# A helical minibinder against a Streptomyces regulatory protein

The starting design is a 92-residue minibinder that lays its fourth helix across a helix and several strands of a Streptomyces regulatory protein.

Target sequence: MTEAPHPSGTPDVQGAQIRVFSPNAGLVDGVPVTAPPYGDIQDVVLSILQQRAQQMGGPALAAITDDRFGSTIHLLVHPDGSTEQLA

Starting design: QKKKKILKVLKKMYEKILELFENEEDLFEEVIEEFEEEAEEEEEEEVAILARAFIQGIRRAARLRRRNRRRFRSKLLFYLALLAELIIEAEQ

Co-folded model of the target and the binder:
């Protein structure tokens, strides 16, 4: 099987859609996530993005909306864990 | 008045976190203590709460400085990015 029968409709350039509700709770692509006992939601988010980057073999893009502040930021997380801010 | 005051504090927070990002090993305690002192002096409740939330997050991140320098720097960048957007919103 060289090609999937249903190739369209799958976003492949959007990156992760992340929302942060509090220091210990948020969503990653609509899936609830919580912080570990002595971490914070940033650790959970950055770990997930790094894991995706490792699986892809390249940087993982994310749009992160923090409901506490009402702002959205865009990050690029590399497989080695380094992070860049996008415009 | 409230908008102008919030903008001033956001810019100060950005400067402090940028200083930590650039000087993380040498000056961390000095910079964070200054940040804490300034946050305690802030009279506007809303702004003081915001500053304390960032300080708490940074102190948590600092527990990783020796074990995972990249994660520590990524968390600081996360805060810098958030503050940059809040500053842009406050200027509008």
């Amino acid at each position: 099987m060289t090609e999937a029968p249903h190739p369209s409709g799958t976003p492949d350039v959007q990156g992760a859609q992340i929302r942060v509700f509090s220091p210990n709770a948020g969503l990653v692509d609509g899936v609830p996530v919580t912080a570990p006992p002595y971490g914070d939601i940033q650790d959970v988010v950055l770990s997930i993005l790094q894991q995706r980057a490792q699986q892809m073999g390249g940087p993982a893009l994310a749009a992160i909306t923090d409901d506490r502040f009402g702002s959205t930021i865009h990050l690029l997380v590399h497989p080695d864990g380094s992070t860049e801010q996008l415009a | 008045q409230k908008k102008k005051k919030i903008l001033k504090v956001l810019k100060k927070m950005y400067e402090k976190i940028l200083e930590l990002f650039e000087n993380e090993e040498d000056l961390f305690e000095e910079v964070i203590e200054e940040f804490e002192e300034e946050a305690e002096e802030e009279e506007e409740e809303e702004v003081a709460i915001l500053a304390r939330a960032f300080i708490q997050g940074i102190r948590r991140a600092a527990r990783l400085r020796r074990r995972n320098r990249r994660r520590f720097r990524s968390k600081l960048l996360f805060y810098l990015a958030l503050l940059a957007e809040l500053i842009i919103e406050a200027e509008q």

At one end of this helix, the binder's Arg70, Arg71 and Lys75 pair with target aspartates. Midway along, its Phe78 sits against the target's Gln42, Ile64, Ile73 and Leu75. Further on, the third and fourth helices meet the target's loop residue Phe69.

All structures and outcomes here are computed, and none has been checked by experiment. Each round alters the parent sequence, meaning the best design so far, and is compared with it.

## The polar end of the fourth helix and its neighbours

Round 1 concerns p.Arg71Gln + p.Lys75Glu, and predicted binding worsens sharply. In the parent, Arg71 forms a salt bridge with target Asp43, hydrogen-bonds to its backbone and to Ser47 and Gln50, and rests on Leu46. The binder's Lys75 pairs with target Asp40 and Asp43. The variant has no reliable pose, plausibly because it removes two positive charges and adds a negative one beside these acids, though the changes cannot be judged separately.

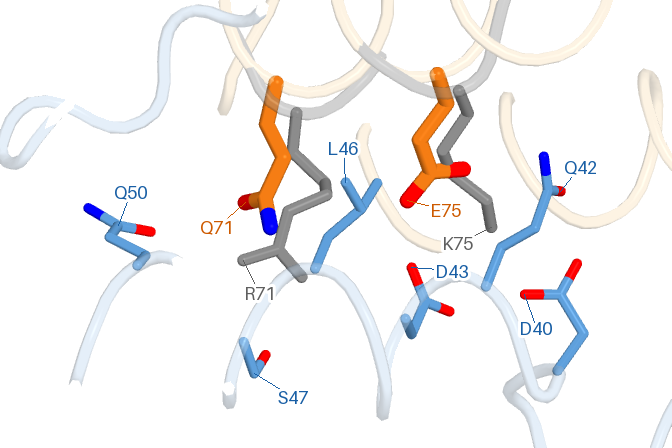
The p.Arg71Gln + p.Lys75Glu variant is laid onto the parent's pose near target Asp40 and Asp43, with old side chains gray, new ones orange and target residues blue. Only one of the repeated predictions is pictured each time, with dashes for its possible hydrogen bonds; the text follows the consensus of the predictions, so the two can differ.

Once p.Leu77Ser is in the sequence, in round 2, predicted affinity is far lower. Leu77 lies across the target's strand residues Thr83, Glu84 and Gln85. With serine the binder cannot be placed confidently, suggesting that this strand needs nonpolar cover.

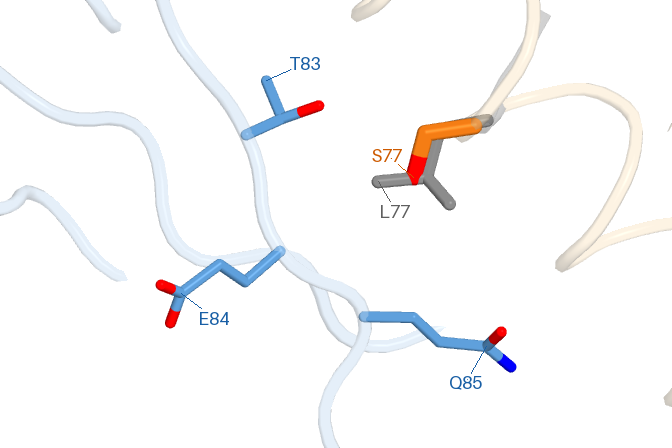
The p.Leu77Ser change is shown beside target Thr83, Glu84 and Gln85.

Given p.Arg71Lys in round 3, the model expects greatly diminished binding. No dependable pose emerges, although the charge is preserved. Lysine's single amino group probably cannot replace the branched guanidinium that lets arginine engage several target residues together.

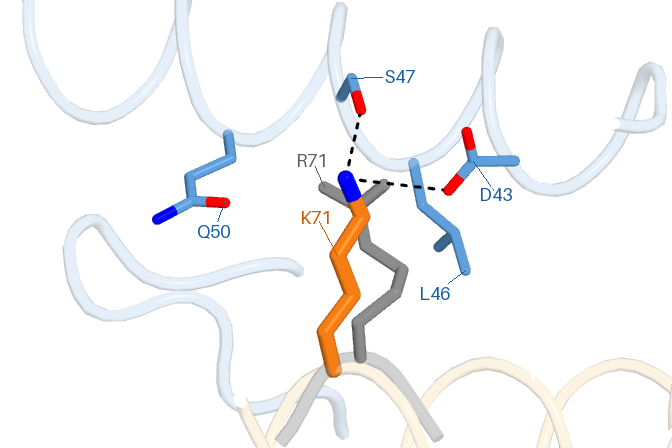
The p.Arg71Lys change is shown with target Asp43, Leu46, Ser47 and Gln50.

In round 4 the change is p.Ser74Phe, and predicted binding worsens. Ser74 touches target Leu46 and hydrogen-bonds to Thr83 and the Gly81 backbone. Phenylalanine trades those bonds for packing against the target's Gln42, Leu46, Leu75 and Thr83. The binder's Arg71, Phe78 and Tyr79 each lose a contact too, as though the ring crowds the interface.

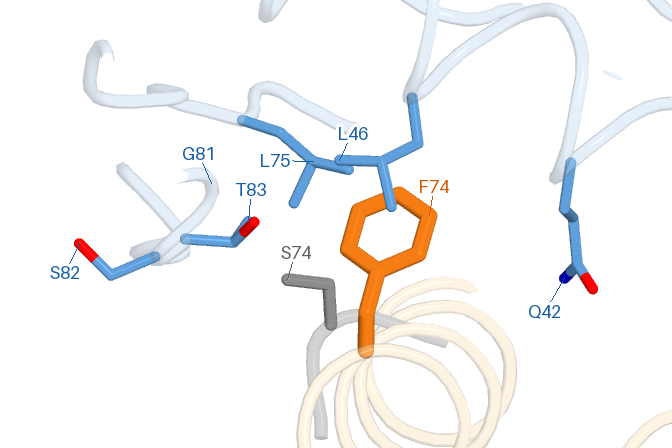
The p.Ser74Phe change is shown among target Gln42, Leu46, Leu75, Gly81 and Thr83.

With p.Arg71Ser in place for round 5, computed affinity is much lower. The pose becomes uncertain, and serine presumably offers neither the charge nor the reach for arginine's network on the target helix.

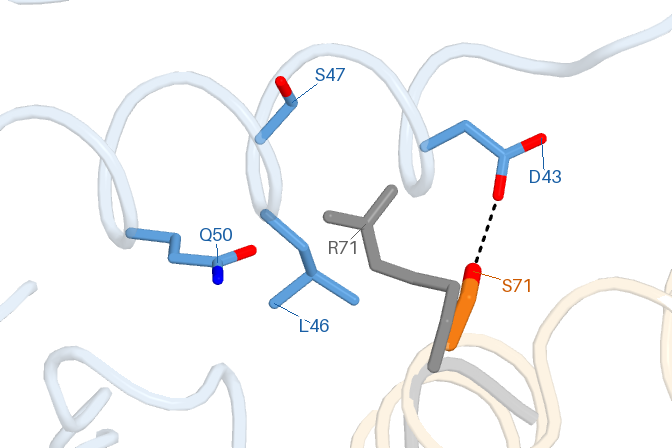
The p.Arg71Ser change is shown facing target Asp43, Leu46, Ser47 and Gln50.

Given p.Arg71Lys + p.Glu85Asn in round 6, expected binding is diminished. The binder's Glu85 only grazes target Ser71, Thr72 and Ile73, and the variant again lacks a trustworthy pose. Lysine alone was enough to cause that, so little can be said about asparagine.

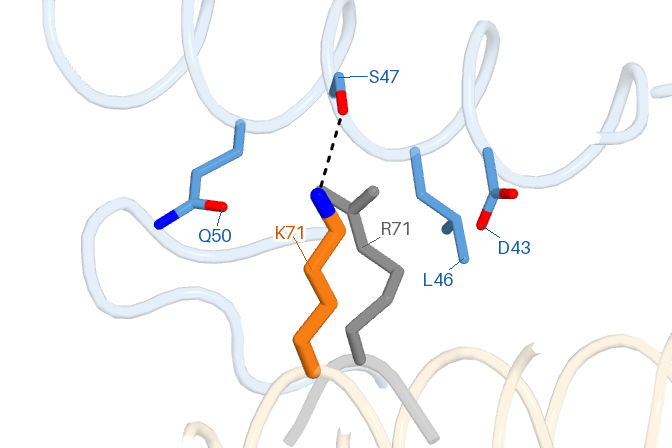
The p.Arg71Lys change is shown near target Asp43, Leu46, Ser47 and Gln50.

Round 7 brings p.Ser74Ile, and modelled binding worsens, with no convincing placement. Like phenylalanine, isoleucine adds bulk and removes the hydroxyl, so the site beside target Gly81 and Thr83 seems to prefer a small hydrogen-bonding residue.

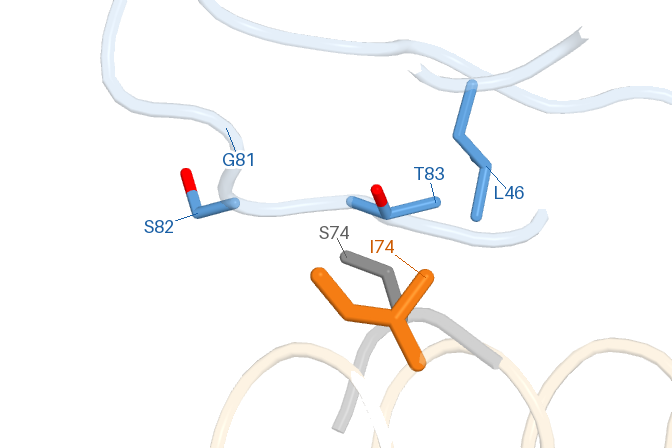
The p.Ser74Ile change is shown beside target Leu46, Gly81, Ser82 and Thr83.

## The face against the target's strands

Once p.Leu77Val + p.Glu85Gln is introduced in round 8, predicted affinity is higher. Valine keeps leucine's contacts with target Thr83, Glu84 and Gln85, while the binder's new Gln85 settles against target Ser71. Shedding a negative charge may suit this acidic target, but neither change is tested alone. Both enter the parent sequence.

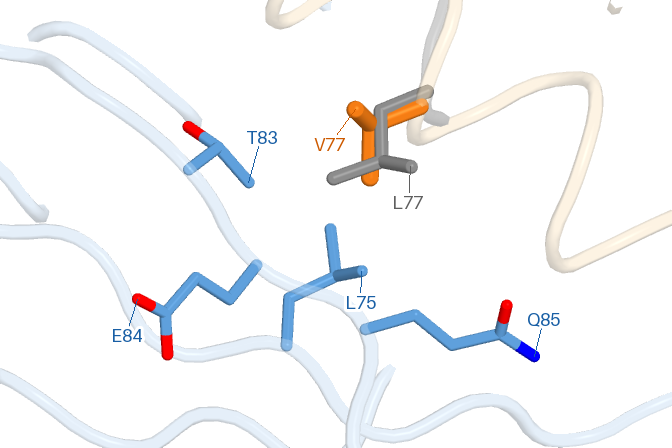
The p.Leu77Val change is shown with target Leu75, Thr83, Glu84 and Gln85.

Given p.Phe78His in round 9, the model expects severely diminished binding and finds no reliable pose. Phe78 covers the target's Gln42, Ile64, Ile73 and Leu75, a largely hydrophobic patch that a polar imidazole probably suits poorly.

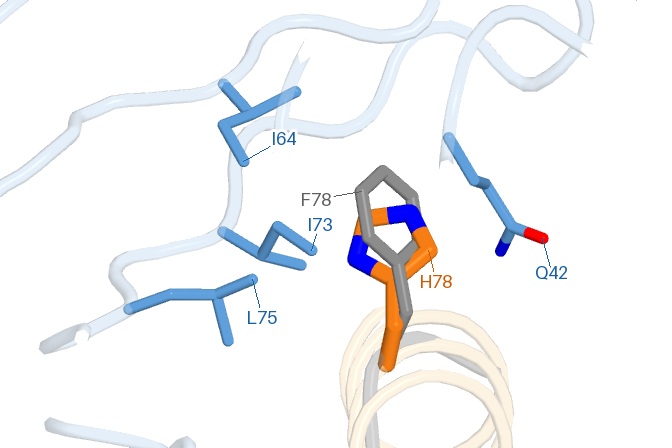
The p.Phe78His variant is laid onto the parent's pose beside target Gln42, Ile64, Ile73 and Leu75.

Round 10 concerns p.Leu64Val + p.Phe78His, and predicted binding worsens greatly. The binder's Leu64, on the third helix, only brushes target Asp43. The pose is again uncertain, which histidine alone could account for.

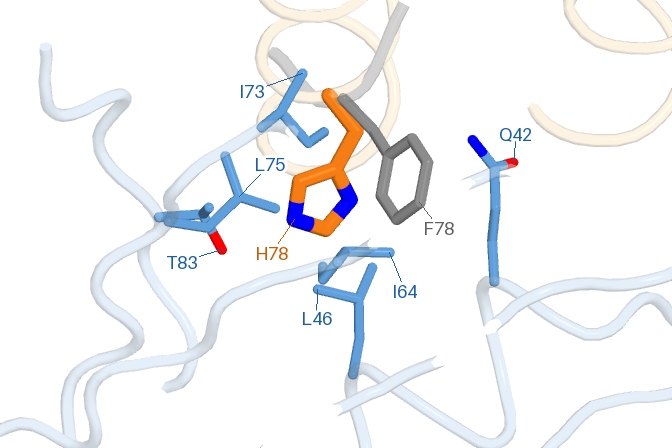
The p.Phe78His change is laid onto the parent's pose among target Gln42, Leu46, Ile64, Ile73 and Leu75.

With p.Ala81Leu + p.Ala84Leu in round 11, computed affinity is far lower. The binder's Leu81 keeps alanine's contacts with target Ile73 and Gln85 and adds Leu75, while position 84 remains marginal. Elsewhere, binder Ser74 gains packing with target Thr83, and binder Leu82 leaves target Asp66. The extra bulk may hinder close seating, but these contacts do not explain so large a drop.

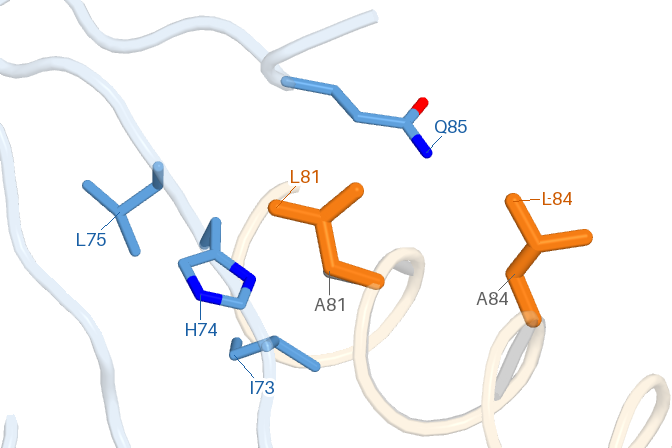
The p.Ala81Leu + p.Ala84Leu changes are shown beside target Ile73, His74, Leu75 and Gln85.

Given p.Leu64Ile + p.Phe78Leu in round 12, expected binding is essentially unaltered, and the parent stays. The binder's Ile64 remains peripheral, and its Leu78 keeps only target Gln42. Binder Tyr79 and Leu82 lose some packing, while binder Arg63 gains a hydrogen bond to the target's Tyr38 backbone. Set beside histidine, this suggests that nonpolar character matters more at position 78 than a ring does.

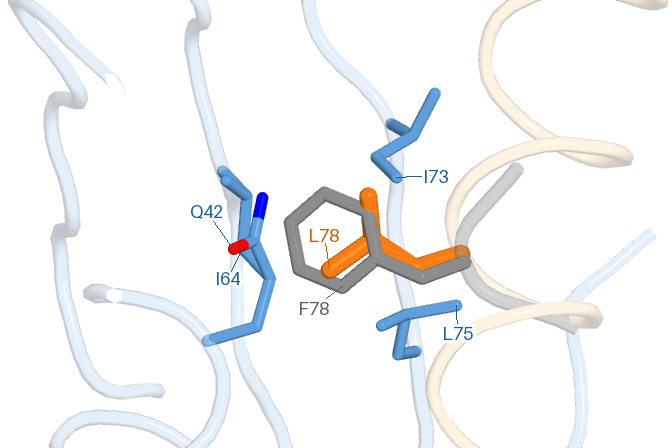
The p.Phe78Leu change is shown with target Gln42, Ile64, Ile73 and Leu75.

## Around the target's helix

Round 13 applies p.Arg71Lys to the current parent, and predicted binding worsens. Lysine holds the hydrogen bond to target Ser47 but loses arginine's interactions with Asp43 and Leu46, and binder Ser74 also slips off Leu46. Charge alone is apparently insufficient.

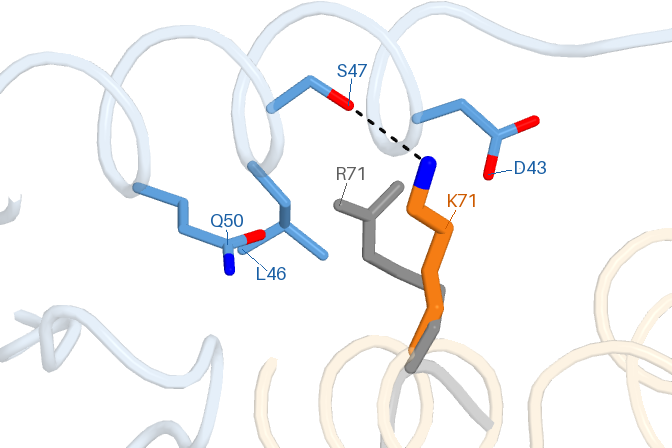
The p.Arg71Lys change is shown against target Asp43, Leu46, Ser47 and Gln50.

Once p.Lys75Met is in the sequence, in round 14, predicted affinity is higher. Methionine gives up the salt bridges to target Asp40 and Asp43, but lies against both and against Gln42. Binder Arg63 gains its bond to the target's Tyr38 backbone, binder Arg71 swaps a hydrogen bond to target Ser47 for packing, and binder Ser74 and Tyr79 each lose some packing. Perhaps methionine fills the space without the cost of stripping water from a charge. It is carried forward.

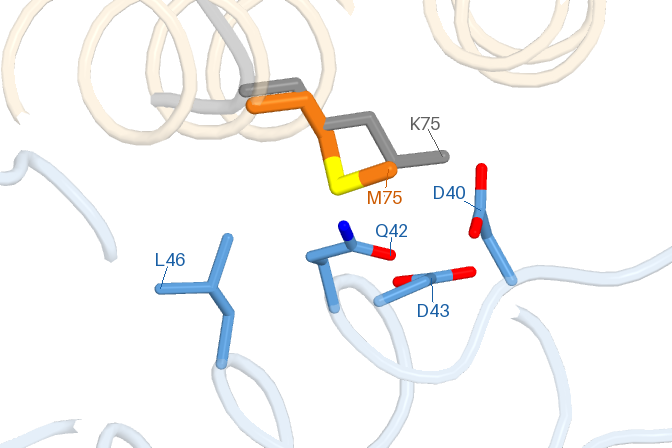
The p.Lys75Met change is shown with target Asp40, Gln42, Asp43 and Leu46.

## The periphery and the target's loops

Given p.Glu19Ala in round 15, the model expects about the same binding. Neither residue at this first-helix position makes lasting contact with the target, and the change is not kept.

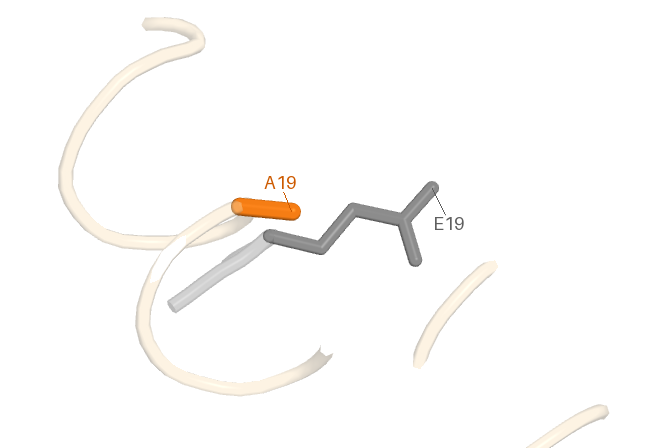
The p.Glu19Ala change is shown, with no target residue close enough to draw.

In round 16 the change is p.Leu86Gly, and predicted binding worsens. Leu86 leans on target Phe69, and glycine loses that contact. It may also loosen the binder's helix.

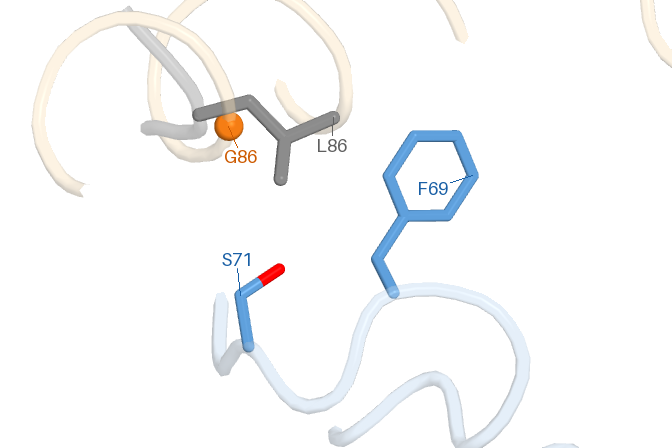
The p.Leu86Gly change is shown near target Phe69 and Ser71.

With p.Ala53Ile + p.Tyr79Lys in round 17, computed affinity is higher. Isoleucine reaches target Phe69, which alanine did not. Tyr79 by now only skims target Asp40 and Gln42, whereas lysine hydrogen-bonds to Gln42, although binder Arg60 loses its salt bridge with target Asp40. Either new contact could be responsible, and both changes join the parent.

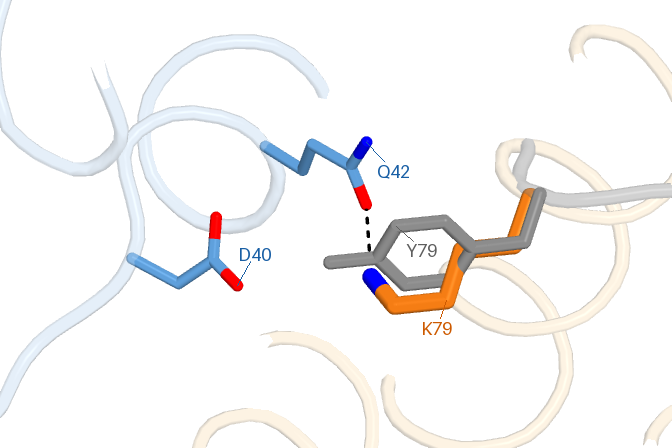
The p.Tyr79Lys change is shown beside target Asp40 and Gln42.

Given p.Ile49Arg in round 18, expected binding is improved, and the change is kept. Neither side chain touches the target steadily, so the effect seems indirect, perhaps through overall charge or a shift of the third helix. The binder's Ile53, Arg71 and Phe78 gain contacts with target Arg68, Ser47 and Val45, respectively. Its Phe54 leaves target Phe69, and its Glu89 loses a hydrogen bond to target Ser71.

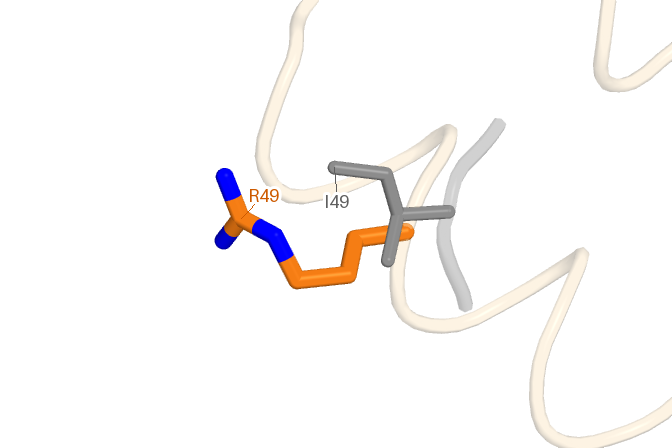
The p.Ile49Arg change is shown, with no target residue near enough to draw.

## The whole interface

The best design overall carries p.Ile49Arg + p.Ala53Ile + p.Lys75Met + p.Leu77Val + p.Tyr79Lys + p.Glu85Gln. It is predicted to bind far better than the start, with a confidently modelled interface.

Final design: QKKKKILKVLKKMYEKILELFENEEDLFEEVIEEFEEEAEEEEEEEVARLARIFIQGIRRAARLRRRNRRRFRSMLVFKLALLAQLIIEAEQ

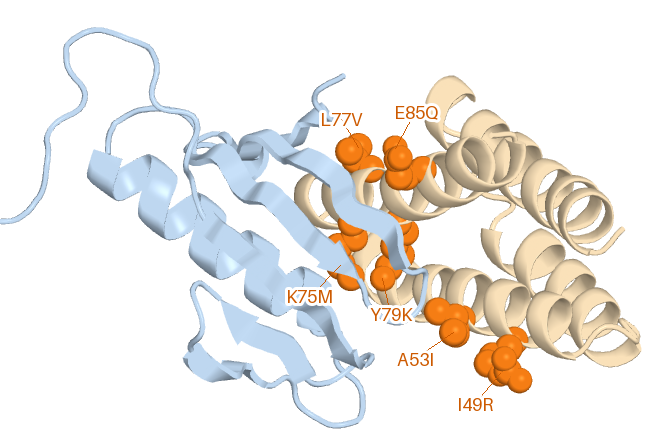
The final complex is shown with the target pale blue, the binder pale orange and side chains that differ from the start as orange spheres.

Against the target's helix, the predictions favor arginine at binder position 71, engaging Asp43, Ser47 and Gln50. Beside it they favor a small serine at 74, bonding to target Gly81 and Thr83, and methionine over lysine at 75. The binder's Arg70 and Lys79 pair with target Asp80 and Asp40 in the final model, though neither is tested alone.

Over the strands, the predictions favor nonpolar side chains: valine or leucine at binder position 77, and phenylalanine, or possibly leucine, at 78. Target Phe69 appears to want hydrophobic company, supplied by the binder's Leu50, Ile53 and Leu86. Arginine at binder position 49 is favored without any direct contact.

In the binder, the predictions argue against replacing Arg71, even with lysine, and against bulk at 74, polar residues at 77 or 78, enlarging both alanines at 81 and 84, and glycine at 86.